Designing a nanobody against a diguanylate cyclase

The target is a diguanylate cyclase from an Acidobacteriota bacterium, a type of enzyme that makes the signalling molecule cyclic di-GMP. Its sequence, which may cover a single domain, is: MLLDVDHFKQFNDSYGHEAGDIVLRELSGFLQSQIRREDIACRVGGEEFLLILPDTSLDVTRQRAEKLREESKRVSIQYGGRPLAGITLSMGVVVFPVHGTTCDVILRSADEALYQAKLQGRDCIVVAKPA

The site spans helices, strands and loops, and includes both hydrophobic and charged side chains. The nanobody that faces it starts as: QVQLQESGGGSVQAGGSLKLSCAASGRISGLLIIGWFRQAPGQDREFVATIFGFGRTRYADSVKGRFTISRDNAKNTGYLQMNSLKPEDTAVYYCAAIVPLGPNLLIAYRYWGQGTQVTVSS

Backbone model:
Amino acid sequence: MLLDVDHFKQFNDSYGHEAGDIVLRELSGFLQSQIRREDIACRVGGEEFLLILPDTSLDVTRQRAEKLREESKRVSIQYGGRPLAGITLSMGVVVFPVHGTTCDVILRSADEALYQAKLQGRDCIVVAKPA
Amino acid sequence: QVQLQESGGGSVQAGGSLKLSCAASGRISGLLIIGWFRQAPGQDREFVATIFGFGRTRYADSVKGRFTISRDNAKNTGYLQMNSLKPEDTAVYYCAAIVPLGPNLLIAYRYWGQGTQVTVSS
């Protein structure tokens, strides 16, 4: 799954880039705490992350994505002794082989699904169309 | 086993240019994602740029318009062209890659290079 922090530029404009960096660090720690030993979570953009979940069905992947989206709203972040506003995530979800049989096709489908999540109003997941 | 080796670092005057390379070696079928990160002394590692196998790129706001990431899939090599360098670009630059070990995503690993120093003097 591919995910992006909603309205991150506006967050930085409101709280400053130092606060934004803290948010990204705390989100990274949260994602690492939520994945299994065999899973991969990594940053692939300024506010964008990739999760690879081996041997996971579409239904389970969707359920884990929705749980991550909801739980991310509860990540407590402090800057300058003040709690920061909560963040939300937009997410694109794909599974092998339903959404592609090569790594690049699967990633392209996830990227397109993430874009659709943003167009649908953010703070949601979109499962890619079948390949 | 995969190894990433950065090259192209060095010293340059402000306004100058450098081109970094990241060559992957080992038993690999390709690079899924290539990224560049940097770390100045006393600072956390900072995202710089990424490029996907299908060509999508992303840049940190601090480098947009000045840095260009590219890749040569046949050589399993990524590049970072750095133009209009500023003293604040001084850092150790790290290459990172996600490398699938087969034709599907059942096995994928994240790898880091050892870093290359970039110094921009005024």

Residues are numbered sequentially along each chain, without an antibody numbering scheme. Each mutant is made from, and compared with, the best design so far, called the template. All structures and outcomes here are computed predictions that no experiment has tested.

Q: What does Leu32→Asn do in the binder's CDR1?

A: The mutant ranks about level with the template, which is kept. Leucine rests against target Cys103 and Leu107, whereas the polar asparagine retains only Cys103. Binder Leu105 also leaves target Ile106, and binder Arg110 loses its hydrogen bond to the backbone of target Ala41. These contacts appear dispensable here.

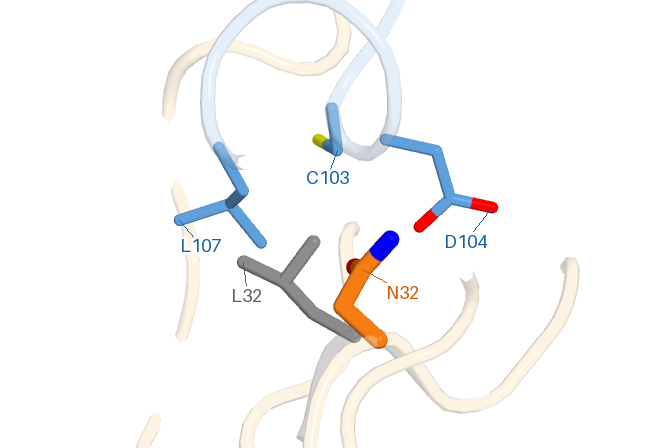
Leu32→Asn, with the old side chain in gray, the new one in orange, and target Cys103, Asp104 and Leu107 in blue. Dashes in these pictures mark polar contacts in a single prediction; only those that persist from model to model count as bonds in the text.

Q: What happens when Arg56→Tyr in CDR2 is paired with Asn104→Phe in CDR3?

A: The predicted effect is strongly negative, and the pair is dropped. In the template, binder Arg56 forms salt bridges with target Glu48 and Asp111, and binder Asn104 lies against target Phe96. The mutant cannot be placed reliably on the target, so its contacts are unknown. Losing the positive charge is a plausible cause, but either mutation could be responsible.

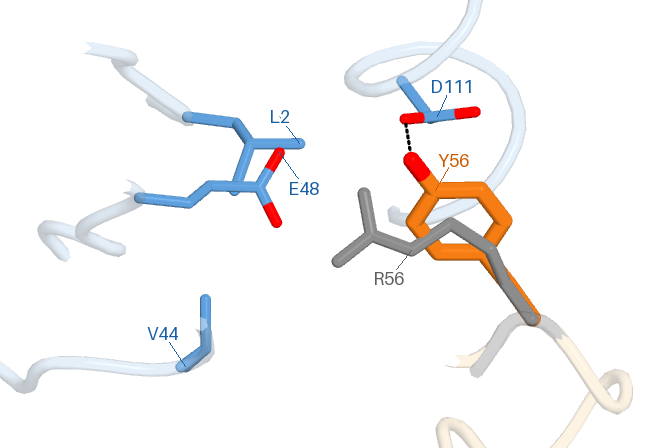
Arg56→Tyr, with target Leu2, Val44, Glu48 and Asp111.

Q: How do Gly53→Met in CDR2 and Leu105→Met in CDR3 fare together?

A: They rank lower, so the template stands. Binder Gly53 only grazes target Asp104, while binder Leu105 sits against target Cys103 and Ile106. No trustworthy arrangement emerges for the mutant. Methionine may be too long for the space beside glycine, or a poor substitute for the branched leucine, and this pair cannot separate those explanations.

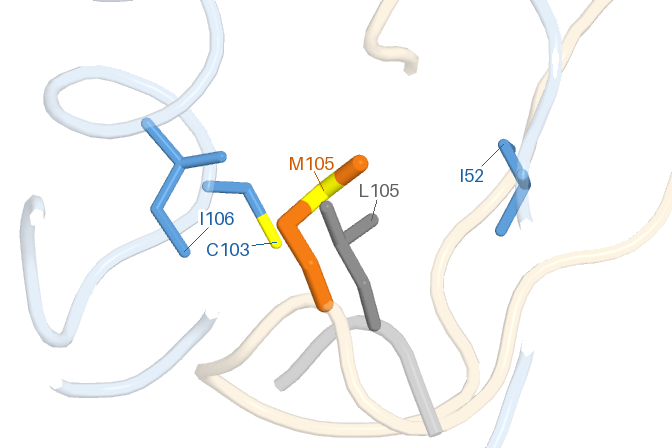
Leu105→Met, with target Ile52, Cys103 and Ile106.

Q: What is the effect of Arg56→Asn alone?

A: It is expected to reduce affinity and is not kept. Asparagine can form hydrogen bonds, but it is short and neutral, so it cannot reproduce arginine's salt bridges to target Glu48 and Asp111. The mutant's placement is uncertain, though the result suggests that polarity alone is insufficient.

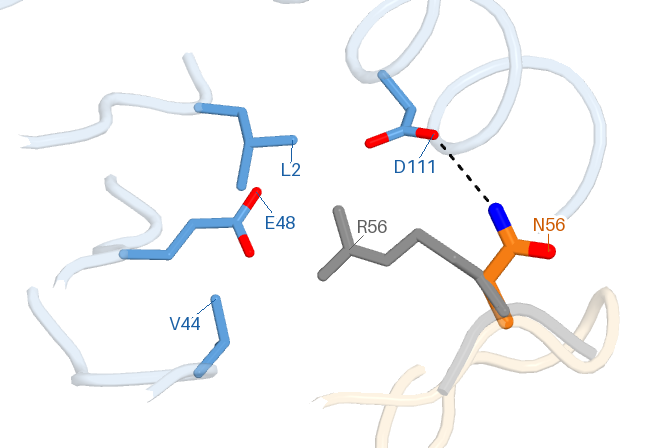
Arg56→Asn beside target Leu2, Val44, Glu48 and Asp111.

Q: How does Arg56→Ile compare with the template?

A: It ranks far lower, and arginine stays. Isoleucine offers neither charge nor side-chain hydrogen bonds to target Glu48 and Asp111, and again there is no dependable model of the complex. Every replacement tried at binder position 56 removes the positive charge, which this acidic patch probably needs.

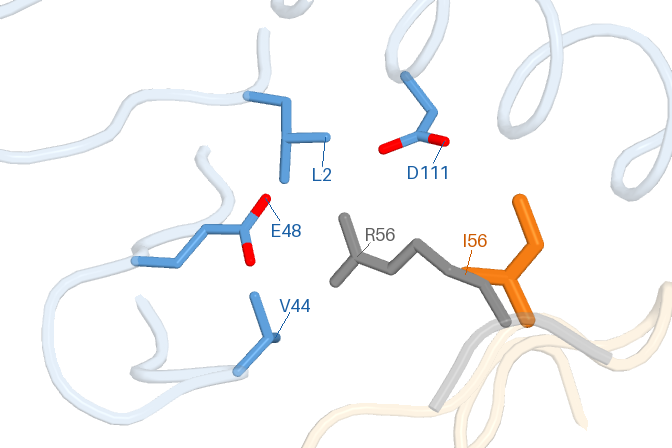
Arg56→Ile near target Leu2, Val44, Glu48 and Asp111.

Q: What follows from Leu32→Tyr in CDR1?

A: The predicted effect is neutral, leaving the template as it is. Like asparagine, tyrosine keeps target Cys103 and gives up Leu107. Meanwhile, binder Leu105 trades target Ile106 for Phe96 and Thr102. With a small amide and a large ring both accepted, binder position 32 looks tolerant.

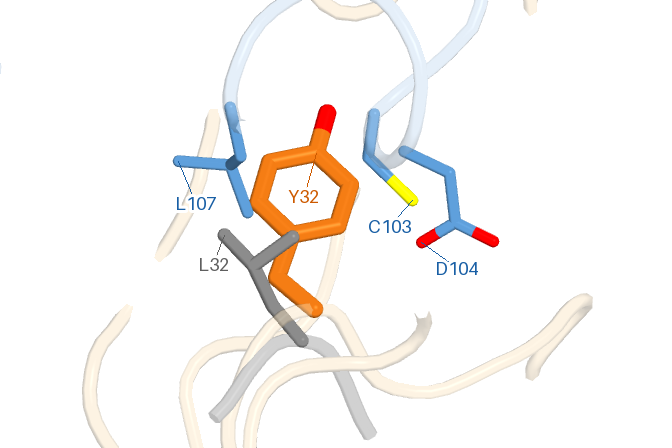
Leu32→Tyr, with target Cys103, Asp104 and Leu107.

Q: What does Arg110→Tyr do in CDR3?

A: Predicted affinity hardly changes, and the mutation is not adopted. Arginine leans on target Cys42 and hydrogen-bonds to the backbone of target Ala41. Tyrosine preserves the Cys42 contact without that bond, suggesting that neither the bond nor the charge is essential.

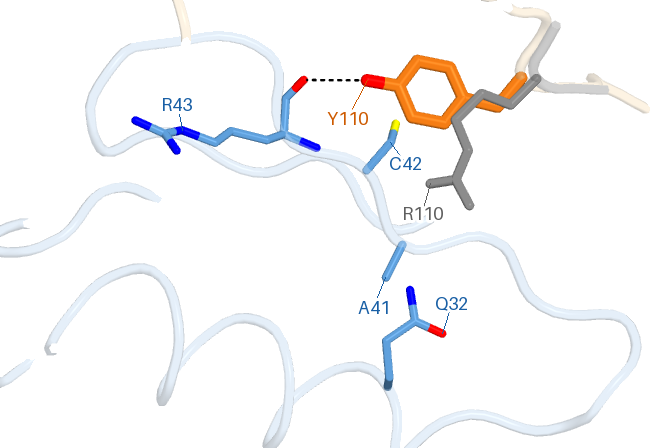
Arg110→Tyr beside target Gln32, Ala41, Cys42 and Arg43.

Q: And what about Arg110→Leu?

A: This mutant ranks lower and is set aside. Its position on the target is unresolved, so the fate of the contact with target Cys42 is unknown. Because neutral tyrosine is tolerated, lost charge alone is an unlikely explanation. Leucine may lack the reach or the polar tip that arginine and tyrosine share.

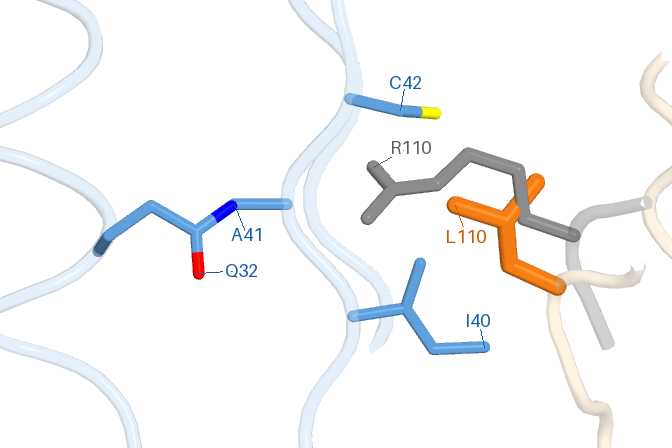
Arg110→Leu, with target Gln32, Ile40, Ala41 and Cys42.

Q: How does Ile33→Met in CDR1 fare?

A: A large reduction in affinity is expected, so isoleucine remains. In the template it touches target Leu107, but the mutant yields no reliable complex to compare. Both side chains are hydrophobic, which hints that isoleucine's compact, branched shape matters, either at the interface or in supporting the binder's own loops.

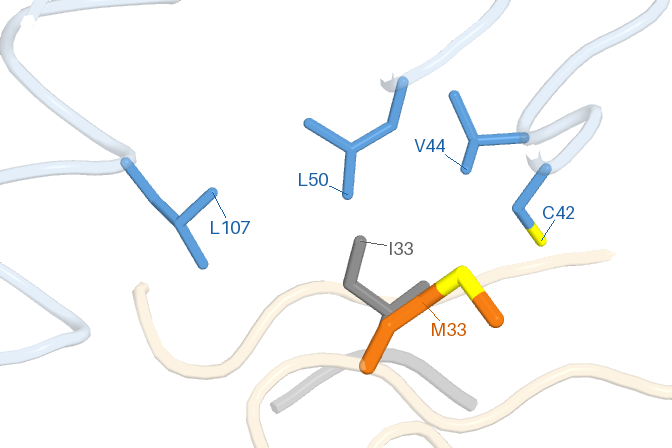
Ile33→Met among target Cys42, Val44, Leu50 and Leu107.

Q: What is the effect of Leu105→Pro in CDR3?

A: The mutant ranks far higher and becomes the template. Where leucine meets target Cys103 and Ile106, proline nestles against Phe96, Thr101, Thr102 and Cys103. Its ring restricts the backbone and may hold CDR3 in a shape that suits this target loop and the start of the following helix.

Other contacts shift too. Binder Phe54 now touches target Asp104 and forms a backbone hydrogen bond with it, and binder Arg58 reaches target Gly45. Binder Ile33 and Ile98 lose touch with target Leu107 and Cys42, respectively.

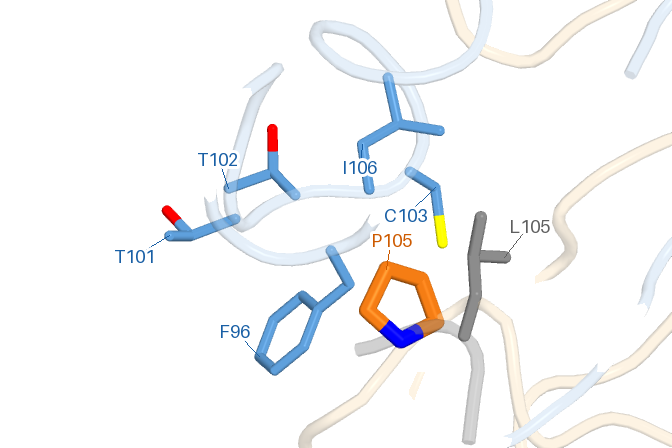
Leu105→Pro, with target Phe96, Thr101, Thr102, Cys103 and Ile106.

Q: What happens with Ser29→Phe in CDR1 plus Gly53→Ser and Phe54→Tyr in CDR2?

A: The predicted effect is positive, and all three enter the template. Unlike glycine, binder Ser53 has a hydroxyl, and it hydrogen-bonds to the backbone of target Cys103 and Asp104 and to the Asp104 side chain, while resting against Cys103. Binder Tyr54 keeps the ring's contacts with target Asp104, Leu107 and Arg108. It loses the backbone bond to Asp104 but hydrogen-bonds to target Asp111, which phenylalanine merely touches.

Binder position 29 has no lasting target contact before or after, and binder Pro100 leaves target Cys103. The new hydrogen bonds plausibly explain the gain, although no single mutation can be credited.

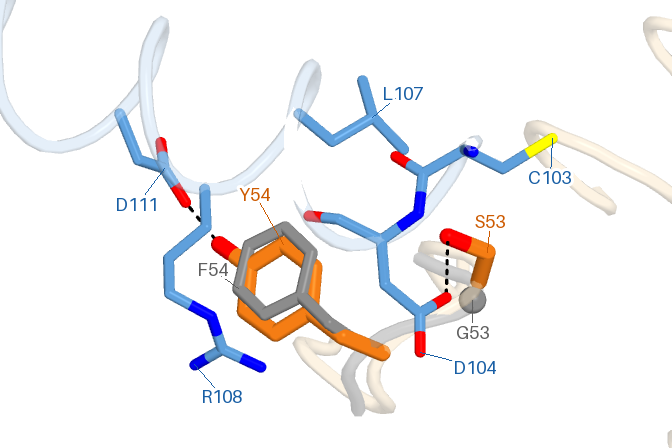
Phe54→Tyr and Gly53→Ser, with target Cys103, Asp104, Leu107, Arg108 and Asp111.

Q: How do Phe52→Tyr in CDR2 and Asn104→Val in CDR3 fare together?

A: They are expected to reduce affinity sharply, and neither is kept. Binder Phe52 sits among target Leu2, Val44 and Leu107, of which tyrosine retains only Leu107. Valine at binder position 104 still meets target Phe96. Binder Leu32 loses target Leu107, binder Phe47 loses target Arg43, and binder Ile33 moves from target Leu50 to Val44. Binder Arg56 adds contact with target Asp111, while binder Arg58 comes near the similarly charged target Lys118.

A hydroxyl pushed into a hydrophobic patch could cause this disturbance, but the valine may contribute.

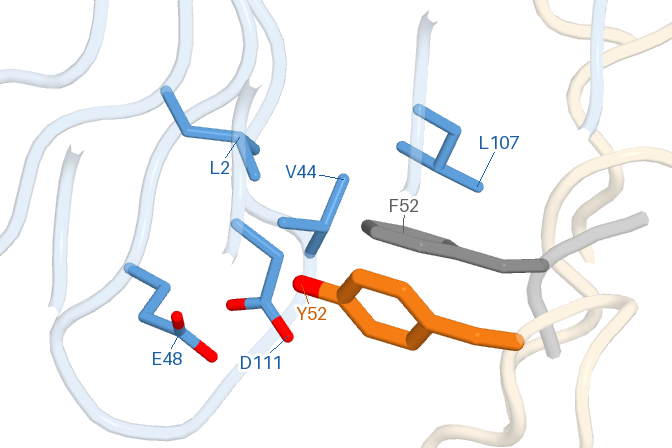
Phe52→Tyr among target Leu2, Val44, Glu48, Leu107 and Asp111.

Q: What do Ile107→Asn and Tyr109→Glu do in the binder's CDR3?

A: Together they are expected to enhance affinity, and this mutant is the new template. Binder Ile107 brushes target Asp55, and its replacement brushes target Pro54. Binder position 109 makes only glancing contact with target Ile40 in either form. These contacts do not explain the gain, though polar side chains may suit the edge of the interface.

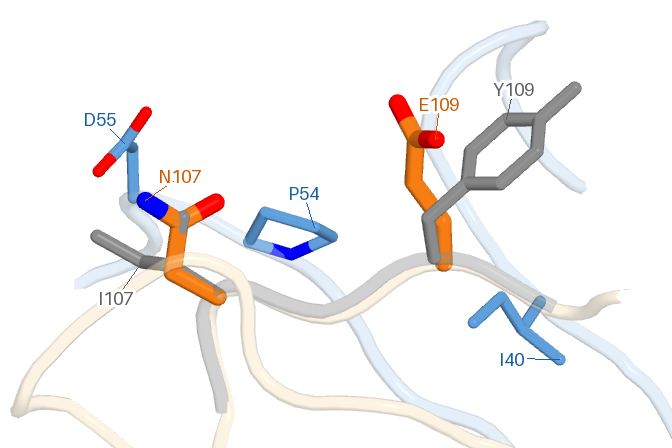
Ile107→Asn and Tyr109→Glu, with target Ile40, Pro54 and Asp55.

Q: What follows from Ile33→Pro in CDR1?

A: The predicted effect is negative, so the template is unchanged. Isoleucine now lies against target Leu50, as does proline. However, binder Arg56 loses its salt bridge to target Glu48, and binder Ser53 loses its hydrogen bond and packing with target Cys103. Added contacts of binder Arg56 with target Asp111 and binder Leu106 with target Phe96 apparently do not compensate. Taken with the methionine result, this suggests that isoleucine helps position its neighbours.

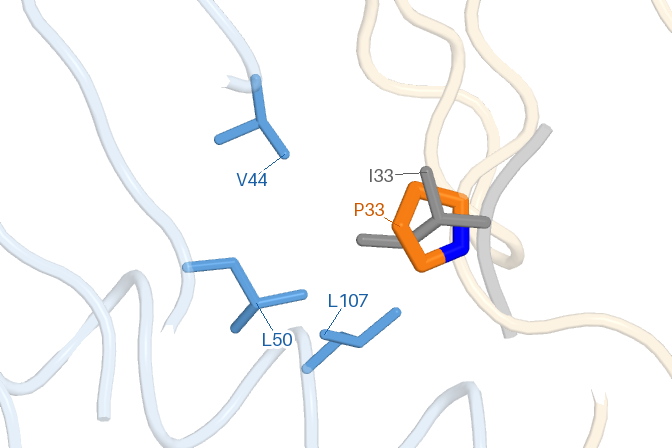
Ile33→Pro near target Val44, Leu50 and Leu107.

Q: What does the charge reversal Glu109→Lys do in CDR3?

A: The ranking is essentially unchanged, and glutamate stays. Either side chain just skims target Ile40. Binder Arg110 gains contact with target Cys42, while binder Ser53 loses its hydrogen bond and packing with target Cys103. Negative charge at binder position 109 therefore seems unlikely to explain the earlier gain.

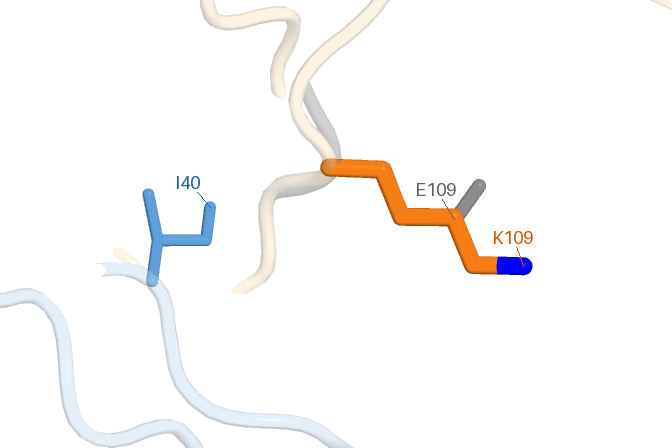
Glu109→Lys beside target Ile40.

Q: How does Pro103→Thr in the binder's CDR3 fare?

A: It ranks about the same and is not carried forward. Proline and threonine both make only marginal contact with target Phe96 and Thr101, so this position seems to contribute little to the interface.

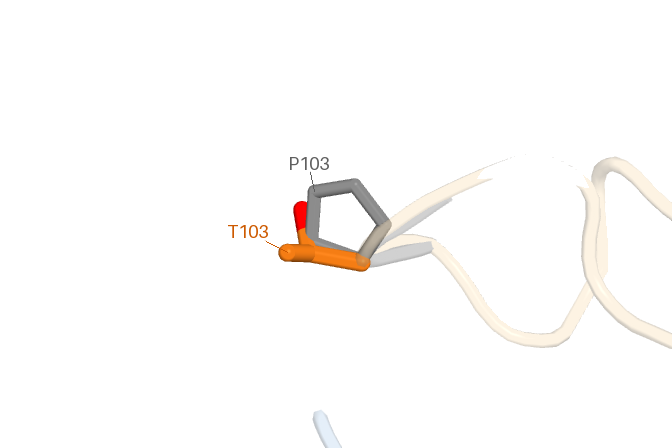
Pro103→Thr, with no target residue near enough to be drawn.

The best design overall ranks far higher than the start, and its interface is predicted with confidence. It carries Ser29→Phe, Gly53→Ser, Phe54→Tyr, Leu105→Pro, Ile107→Asn and Tyr109→Glu.

Its sequence is: QVQLQESGGGSVQAGGSLKLSCAASGRIFGLLIIGWFRQAPGQDREFVATIFSYGRTRYADSVKGRFTISRDNAKNTGYLQMNSLKPEDTAVYYCAAIVPLGPNPLNAERYWGQGTQVTVSS

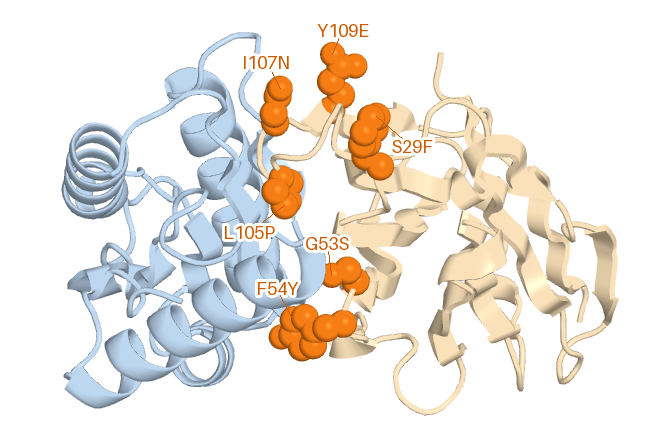
The final complex, with the target in pale blue, the binder in pale orange and the side chains that differ from the start as orange spheres.

Against this target, the predictions favor a CDR2 that matches both acidic and hydrophobic surfaces. Binder Arg56 supplies a long, positive side chain for target Glu48 and Asp111, with binder Arg58 also pairing with Glu48. Binder Phe52 offers a nonpolar ring to target Leu2, Val44 and Leu107. The small Ser53 and aromatic Tyr54 of the binder, favored as part of a group of mutations, bring hydroxyls to the target helix bearing Asp104 and Asp111. Binder Phe47 and Thr50 cover the loop around target Val44, though neither is tested by mutation.

In CDR3, the clearest predicted preference is for proline at binder position 105, against target Phe96 and Thr101 to Cys103. Binder position 110 accepts arginine or tyrosine, and positions 107 and 109 do well as a polar pair. In CDR1, the branched Ile33 is preferred. Binder positions 32, 103 and 109 tolerate the single replacements tried.

The predictions argue against a neutral residue at binder position 56, methionine or proline at 33, and leucine at 110. They also disfavor Tyr52 combined with Val104, and methionines at both 53 and 105.